Client: Which surface of the target does my binder cover? The target is a bacterial lactoylglutathione lyase-like lyase, and the binder is a nanobody.

Target sequence: MENPSTLLVVHNLIVSRYFYVDILGLNIVEEHEDSLKLKSGSHNVFMFQGTMEATNYEHGYNSNSSLVLTVSNLDEKINELKSKGVVFVHKSPNENRWGRYAAFKDPSGIVNELMEFSPNK

Starting nanobody: QVQLQESGGGLVQAGGSLRLSCTYSGQTSGIFRMGWFRQAPGKERETVATIYWPGDITQYADAVKGRFTISRDNAKDTVYLEMNSLKPEDTAVYYCASFGRDSRGRFSSNWGQGTQVTVSS

Computed backbone of the complex, before any changes:
């Protein structure tokens, strides 16, 4: 078992491309009529369009996995993405033992995170 | 460049309804998403509802879900926010915004001047 990838089943592939590429800045590796392969650093993110039932995401119910995007300055990135209309789940960042993070919704309702990792553990 | 004109704000009693309108004009072929945002005195601007052009995919803030509806009418170049069961905490200036690409393919955002909504108890 080697480098894991993330696969997202999205409501609308065209809309999700706009979100992940144009808003979030992920790089396109492959683009097909029915699928997308993106890259965030060395991590691959695959996307396929699903049915309405398959894309009805509710955080904590039908999925407990999230894409965590590392950022160097969480507050600055939150402000940038809010100015682009990104919907954040909470009013302010949360913190855990690995750092500070903020959860946001993609166009399919999938909850992902921005995270600024703490330098010391 | 995109021009946005909001209308429909005003004073309403708690439990009442309002319909906000946002007419868009100018170089609108690049619009990919529009939305309604609000800012109460002393608070940061927050997302209320957004709509993506492909598929009319909508997203709502938790605080308004089930009470507010965003929609668009392409024939009138207008996006609406229907607000029902209004509460005093919905009092804010409401802004229309558009997001997309300009003529050079770069991310572009445009904001209206805002319309006041006041909900009295």
């Amino acid at each position: 078992m080697e480098n894991p990838s993330t696969l997202l089943v999205v409501h609308n592939l065209i809309v999700s491309r706009y979100f992940y590429v144009d808003i979030l800045g992920l790089n396109i590796v492959e683009e097909h009529e029915d699928s997308l392969k993106l890259k965030s650093g060395s991590h691959n993110v695959f996307m396929f369009q699903g049915t309405m039932e398959a894309t009805n995401y509710e955080h904590g119910y039908n999925s407990n996995s999230s894409l965590v995007l590392t950022v160097s300055n969480l507050d600055e990135k939150i402000n940038e993405l809010k100015s682009k209309g990104v919907v954040f789940v909470h009013k302010s960042p949360n913190e855990n033992r690995w750092g500070r993070y903020a959860a946001f919704k993609d166009p399919s309702g999938i909850v992902n995170e921005l995270m600024e990792f703490s330098p010391n553990k | 460049q995109v021009q946005l004109q909001e209308s429909g704000g005003g004073l309403v009693q708690a439990g009442g309804s309002l319909r906000l309108s946002c007419t868009y004009s100018g170089q609108t072929s690049g619009i990919f998403r529009m939305g309604w945002f609000r800012q109460a005195p002393g608070k940061e601007r927050e997302t209320v509802a957004t709509i993506y052009w492909p598929g009319d995919i909508t997203q709502y803030a938790d605080a308004v879900k089930g009470r507010f509806t965003i929609s668009r009418d392409n024939a009138k170049d207008t996006v609406y926010l229907e607000m029902n069961s209004l509460k005093p905490e919905d009092t804010a200036v409401y802004y229309c915004a558009s997001f997309g690409r300009d003529s050079r393919g770069r991310f572009s955002s445009n904001w209206g001047q805002g319309t006041q909504v006041t909900v009295s108890s």

Consultant: It covers a largely hydrophobic helical patch from target Ile14 to Ile23, a helix end and loop from Lys82 to Val87, and the stretch from Lys105 to Pro107. Numbering is sequential along each chain, with no antibody scheme. All structures and binding effects here are computed rather than measured.

Client: Does W53L/I57V weaken the interaction with the target?

Consultant: No, the predicted interaction tightens, and this variant becomes the reference, the design that further changes build on. In CDR2, Ile57 touches target His11, Asn12 and Val15, while the smaller valine keeps only Val15. Binder position 53 has no lasting contact as tryptophan or leucine. The contacts don't explain the gain, and this pair alone cannot show which change matters.

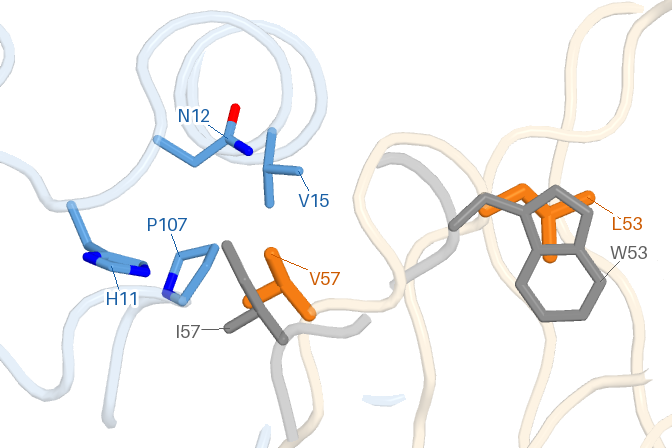
W53L/I57V near target His11, Asn12 and Val15, with old side chains gray, new ones orange and target residues blue. The close-ups each come from a single predicted structure, whose polar contacts are dashed; the description keeps to bonds found in a majority of the models.

Client: Does V57Y/F107V strengthen binding?

Consultant: No, predicted binding gets weaker. Binder Tyr57 meets target His11 instead of Val15. In CDR3, Val107 keeps phenylalanine's contact with target Lys84 and adds Asp22. Meanwhile binder Phe32 and Arg33 leave target Ile23, suggesting a shifted fit that either change could cause.

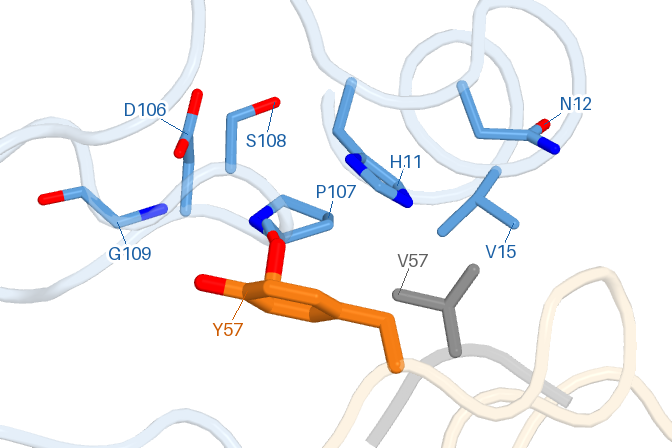
V57Y near target His11, Asn12, Val15 and Pro107.

Client: Does V57T/F107D make the binder stickier?

Consultant: No, it is predicted to be far less sticky, with no reliable bound arrangement. In the reference, binder Val57 rests on target Val15, and binder Phe107 on target Lys84. Both replacements are more polar and may spoil that packing, and the aspartate might also be repelled by target Asp22.

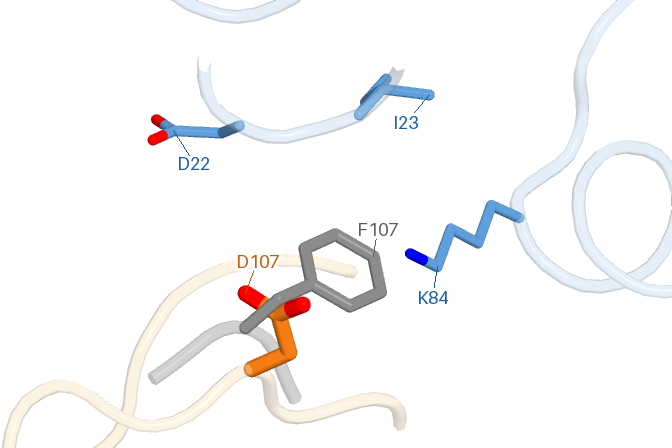
F107D near target Asp22, Ile23 and Lys84.

Client: Is Q59N a gain-of-affinity substitution?

Consultant: No, it sharply reduces predicted affinity. Gln59 in CDR2 hydrogen-bonds to the backbone of target Asp106 and lies against Pro107. Asparagine has the same amide on a shorter arm, so it probably falls short, though the variant's placement is too uncertain to confirm that.

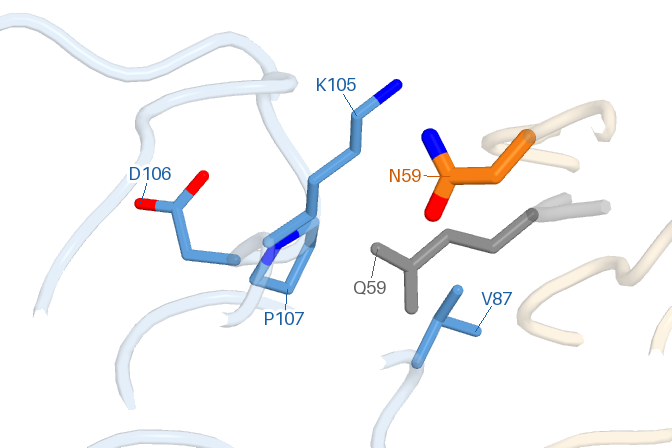
Q59N near target Val87, Lys105, Asp106 and Pro107.

Client: Does V57I weaken the interaction?

Consultant: Yes, it weakens the modelled interaction. The restored isoleucine regains target His11 and Asn12, but binder Phe32 moves from target Asp22 and Ile23 toward Ile14 and Val15. The extra bulk may seat the nanobody less well. With Leu53 held constant in the binder, valine is favored despite touching less.

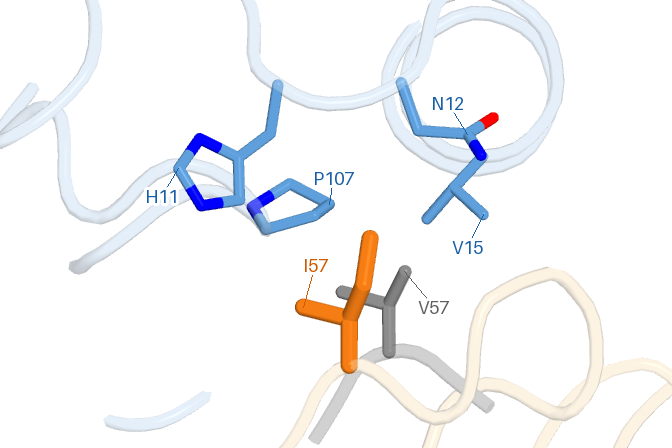
V57I near target His11, Asn12 and Val15.

Client: Does F99Y strengthen binding?

Consultant: No, binding is expected to weaken. Tyr99 in CDR3 stays against target Lys84, as phenylalanine does, and adds a hydrogen bond to the Ser83 backbone. However, binder Glu44 loses its salt bridge to target Lys82. The new bond may not repay the cost of taking a hydroxyl out of water.

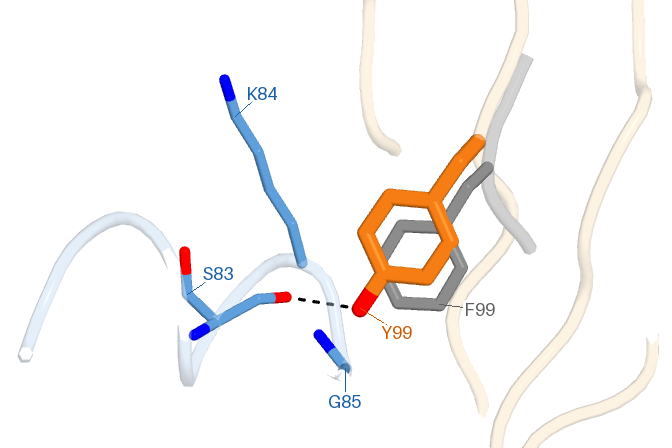
F99Y near target Ser83, Lys84 and Gly85.

Client: Does F107W make the nanobody stickier?

Consultant: No, much less sticky in the prediction, which yields no trustworthy complex. Binder Phe107 lies against target Lys84, and the larger indole may not fit there.

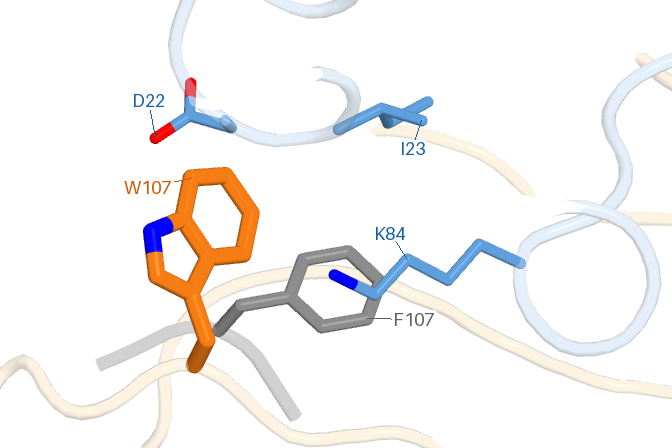
F107W laid onto the earlier design's pose, near target Asp22, Ile23 and Lys84.

Client: Does R33K bring a gain in affinity?

Consultant: Yes, predicted affinity improves greatly, and this becomes the reference. Arg33 in CDR1 hydrogen-bonds to the backbones of target Lys84 and Gly85. Lysine keeps the Lys84 bond and the contact with target Ile23 but releases Gly85. Binder Thr50 now touches that glycine, binder Thr47 bonds to the target Lys82 backbone, and binder Gln59 reaches target Val87, although the Glu44 salt bridge from the binder goes. Backbone carbonyls at a helix end suit a positive charge, and lysine's smaller tip may let its neighbors settle closer.

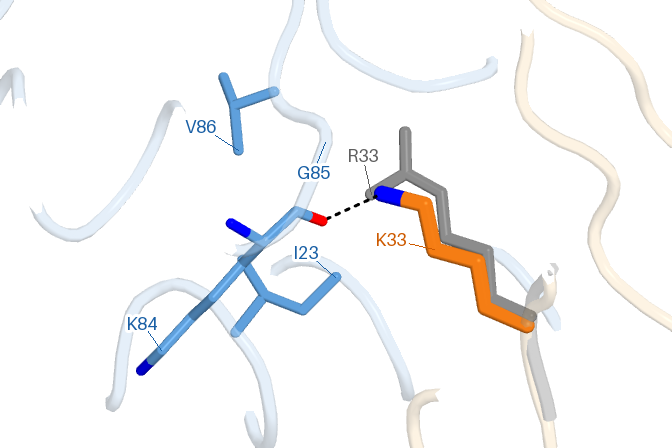
R33K near target Ile23, Lys84 and Gly85.

Client: Does F32R weaken the interaction?

Consultant: Yes, the predicted interaction weakens severely, leaving no dependable pose. Phe32 in CDR1 sits against target Tyr18, Asp22 and Ile23. Arginine could in principle pair with the aspartate, but it probably replaces the ring's hydrophobic packing poorly.

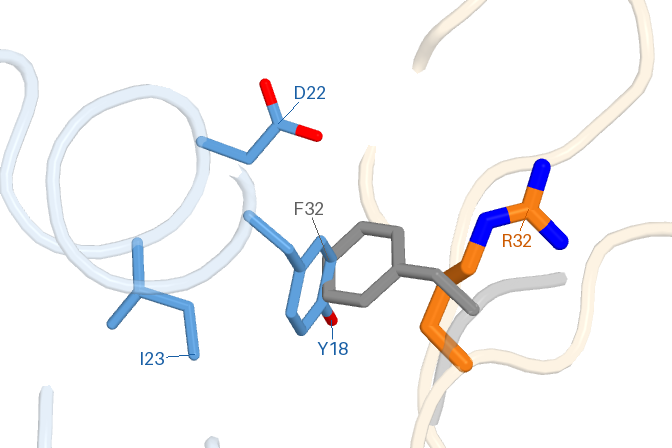
F32R near target Tyr18, Asp22 and Ile23.

Client: Does Y52V/R101L strengthen binding?

Consultant: No, computed binding gets far weaker, and the binder's placement becomes uncertain. Tyr52 in CDR2 covers target Val15, Ile23 and Pro107. Arg101 in CDR3 touches target Tyr18 and forms a salt bridge with Asp22, despite the target's positive Arg17 nearby. Losing the ring, the charge or both could be responsible.

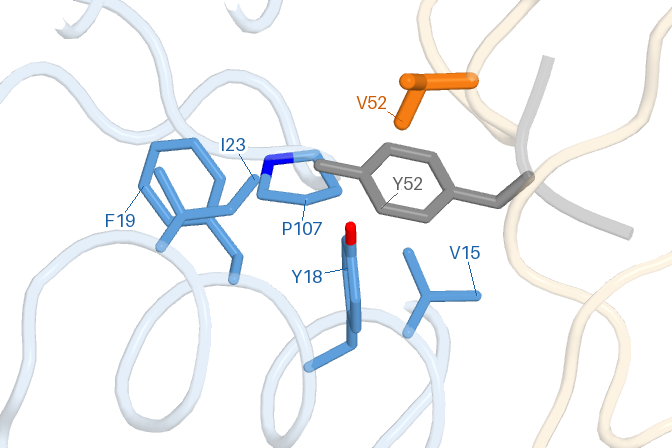
Y52V near target Val15, Tyr18, Ile23 and Pro107.

Client: Does T50N make the binder stickier?

Consultant: Yes, it is predicted to be stickier, and it becomes the reference. Thr50 in CDR2 merely touches target Gly85, whereas asparagine hydrogen-bonds to its backbone. Glycine leaves its backbone accessible, which plausibly suits an amide. Binder Asp62 also gains a salt bridge to target Lys105, and binder Gln59 meets target Pro107, while binder Thr47 gives up its bond to target Lys82.

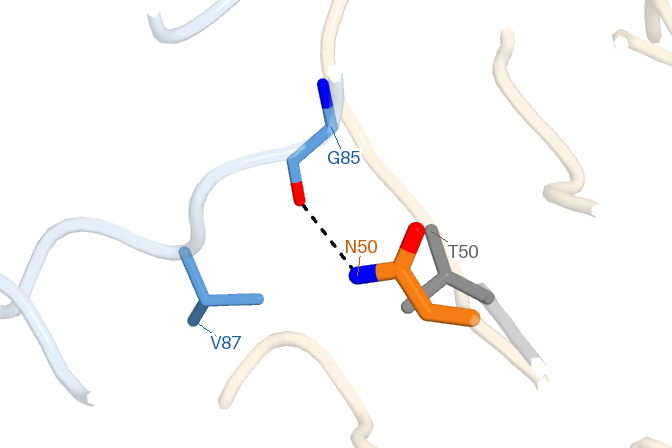
T50N near target Gly85 and Val87.

Client: Is K33L/Q59W a gain-of-affinity pair?

Consultant: No, it greatly reduces predicted affinity. Binder Leu33 touches target Gly85 but cannot make lysine's bond to the Lys84 backbone. Binder Trp59 keeps target Val87 but loses Pro107 and glutamine's bonds to the Lys105 and Asp106 backbones. Hydrophobic contact seems a poor substitute for these bonds, though the two effects can't be separated.

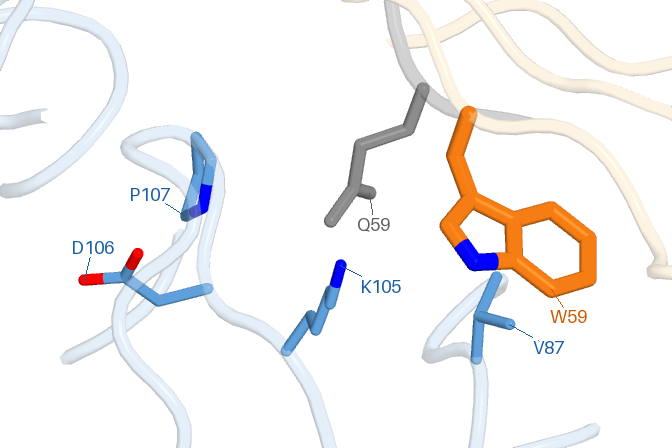
Q59W near target Val87, Lys105, Asp106 and Pro107.

Client: Does F99Q weaken the interaction?

Consultant: Yes, the modelled interaction is much weaker. Glutamine keeps the contact with target Lys84 and even bonds to its backbone, while binder Gln59 slips off target Pro107. As with tyrosine here, an added hydrogen bond accompanies a worse result, suggesting that this site prefers a wholly nonpolar ring.

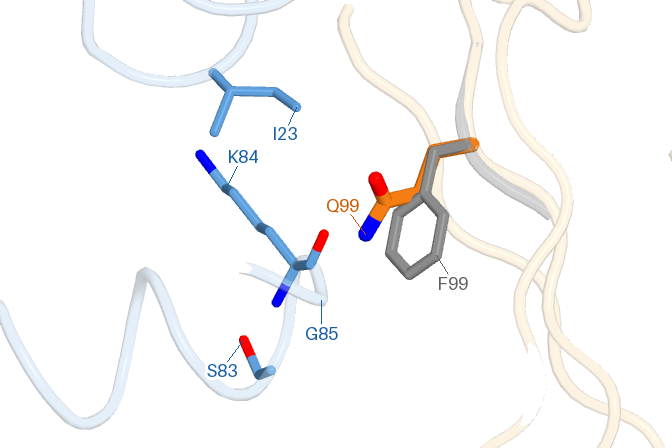
F99Q near target Ile23, Ser83, Lys84 and Gly85.

Client: Does Y52W strengthen binding?

Consultant: No, predicted binding stays about the same, so the reference keeps tyrosine. Tryptophan retains target Val15 and Pro107 and adds Tyr18, Phe19 and Ile23. The patch apparently has room for a larger ring, but the wider contact brings no clear benefit.

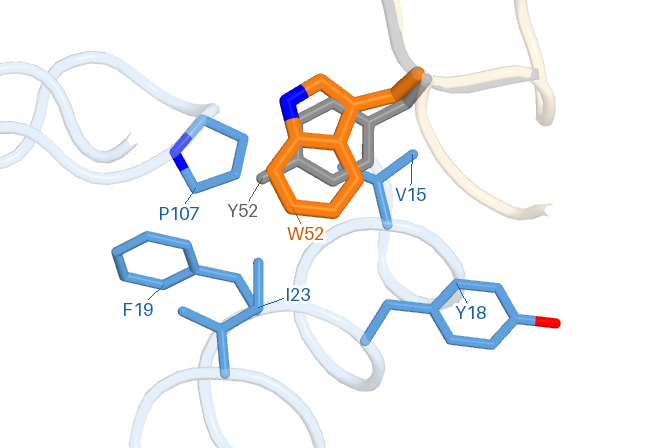
Y52W near target Val15, Tyr18, Phe19, Ile23 and Pro107.

Client: Does V57Y on its own make the binder stickier?

Consultant: No, it is expected to be less sticky. Tyrosine touches target Asn12 and Val15, just as valine does in this reference, but binder Gln59 loses target Pro107. Together with the isoleucine result, that suggests bulk here disturbs the fit elsewhere.

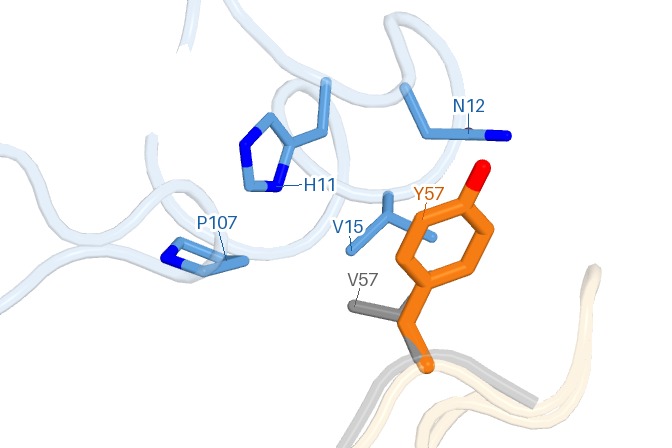
V57Y near target His11, Asn12, Val15 and Pro107.

Client: Does N50L/P54T bring a gain in affinity?

Consultant: No, predicted affinity falls steeply, and no convincing complex emerges. Leucine cannot make the side-chain bond from binder Asn50 to target Gly85. Binder Pro54 rests on target Ile14 and Tyr18, and threonine may loosen both that packing and CDR2 itself. Either change could be the cause.

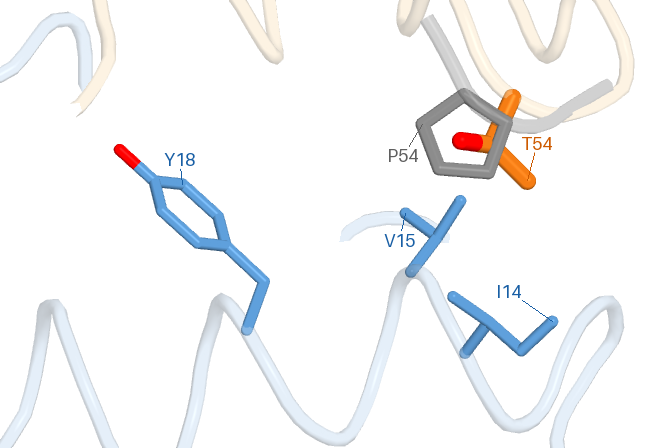
P54T near target Ile14, Val15 and Tyr18.

Client: Which design comes out best overall?

Consultant: The one carrying R33K/T50N/W53L/I57V. It is predicted to bind far better than the starting nanobody, and its interface is modelled with confidence.

Final sequence: QVQLQESGGGLVQAGGSLRLSCTYSGQTSGIFKMGWFRQAPGKERETVANIYLPGDVTQYADAVKGRFTISRDNAKDTVYLEMNSLKPEDTAVYYCASFGRDSRGRFSSNWGQGTQVTVSS

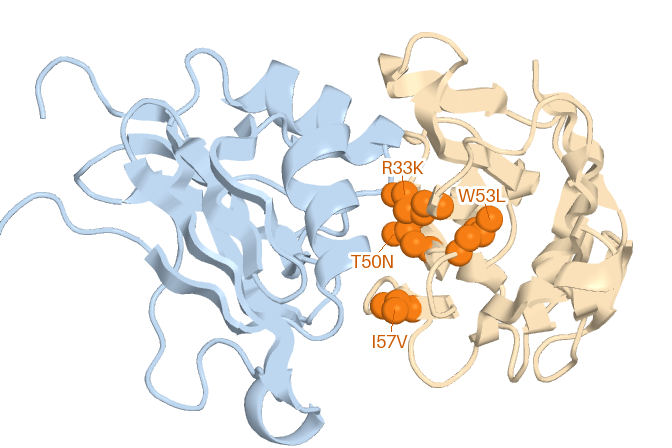
The whole final complex, with the target pale blue, the binder pale orange and the side chains changed by R33K/T50N/W53L/I57V as orange spheres.

Client: So what does this target want from a binder?

Consultant: The predictions favor polar side chains that reach its exposed backbone: binder Lys33 to target Lys84, binder Asn50 to target Gly85, and binder Gln59 to target Lys105 and Asp106.

Around those bonds, they favor aromatic packing. Binder Phe32 covers target Tyr18 and Ile23, binder Phe99 and Phe107 lie against target Lys84, and either tyrosine or tryptophan at binder position 52 spans target Val15 and Pro107. A compact valine suits binder position 57. The binder's Pro54 and its salt-bridging Asp62 and Arg101 are reasonable to keep, though no variant isolates them.

They disfavor shortening the binder's Gln59, putting arginine at 32, enlarging 57 or 107, and adding polar groups at 99. Trading the backbone bonds for hydrophobic side chains also fares badly, albeit only in paired changes. An extra contact or hydrogen bond is not enough by itself to improve predicted binding, so judge each change by how the whole interface settles around it.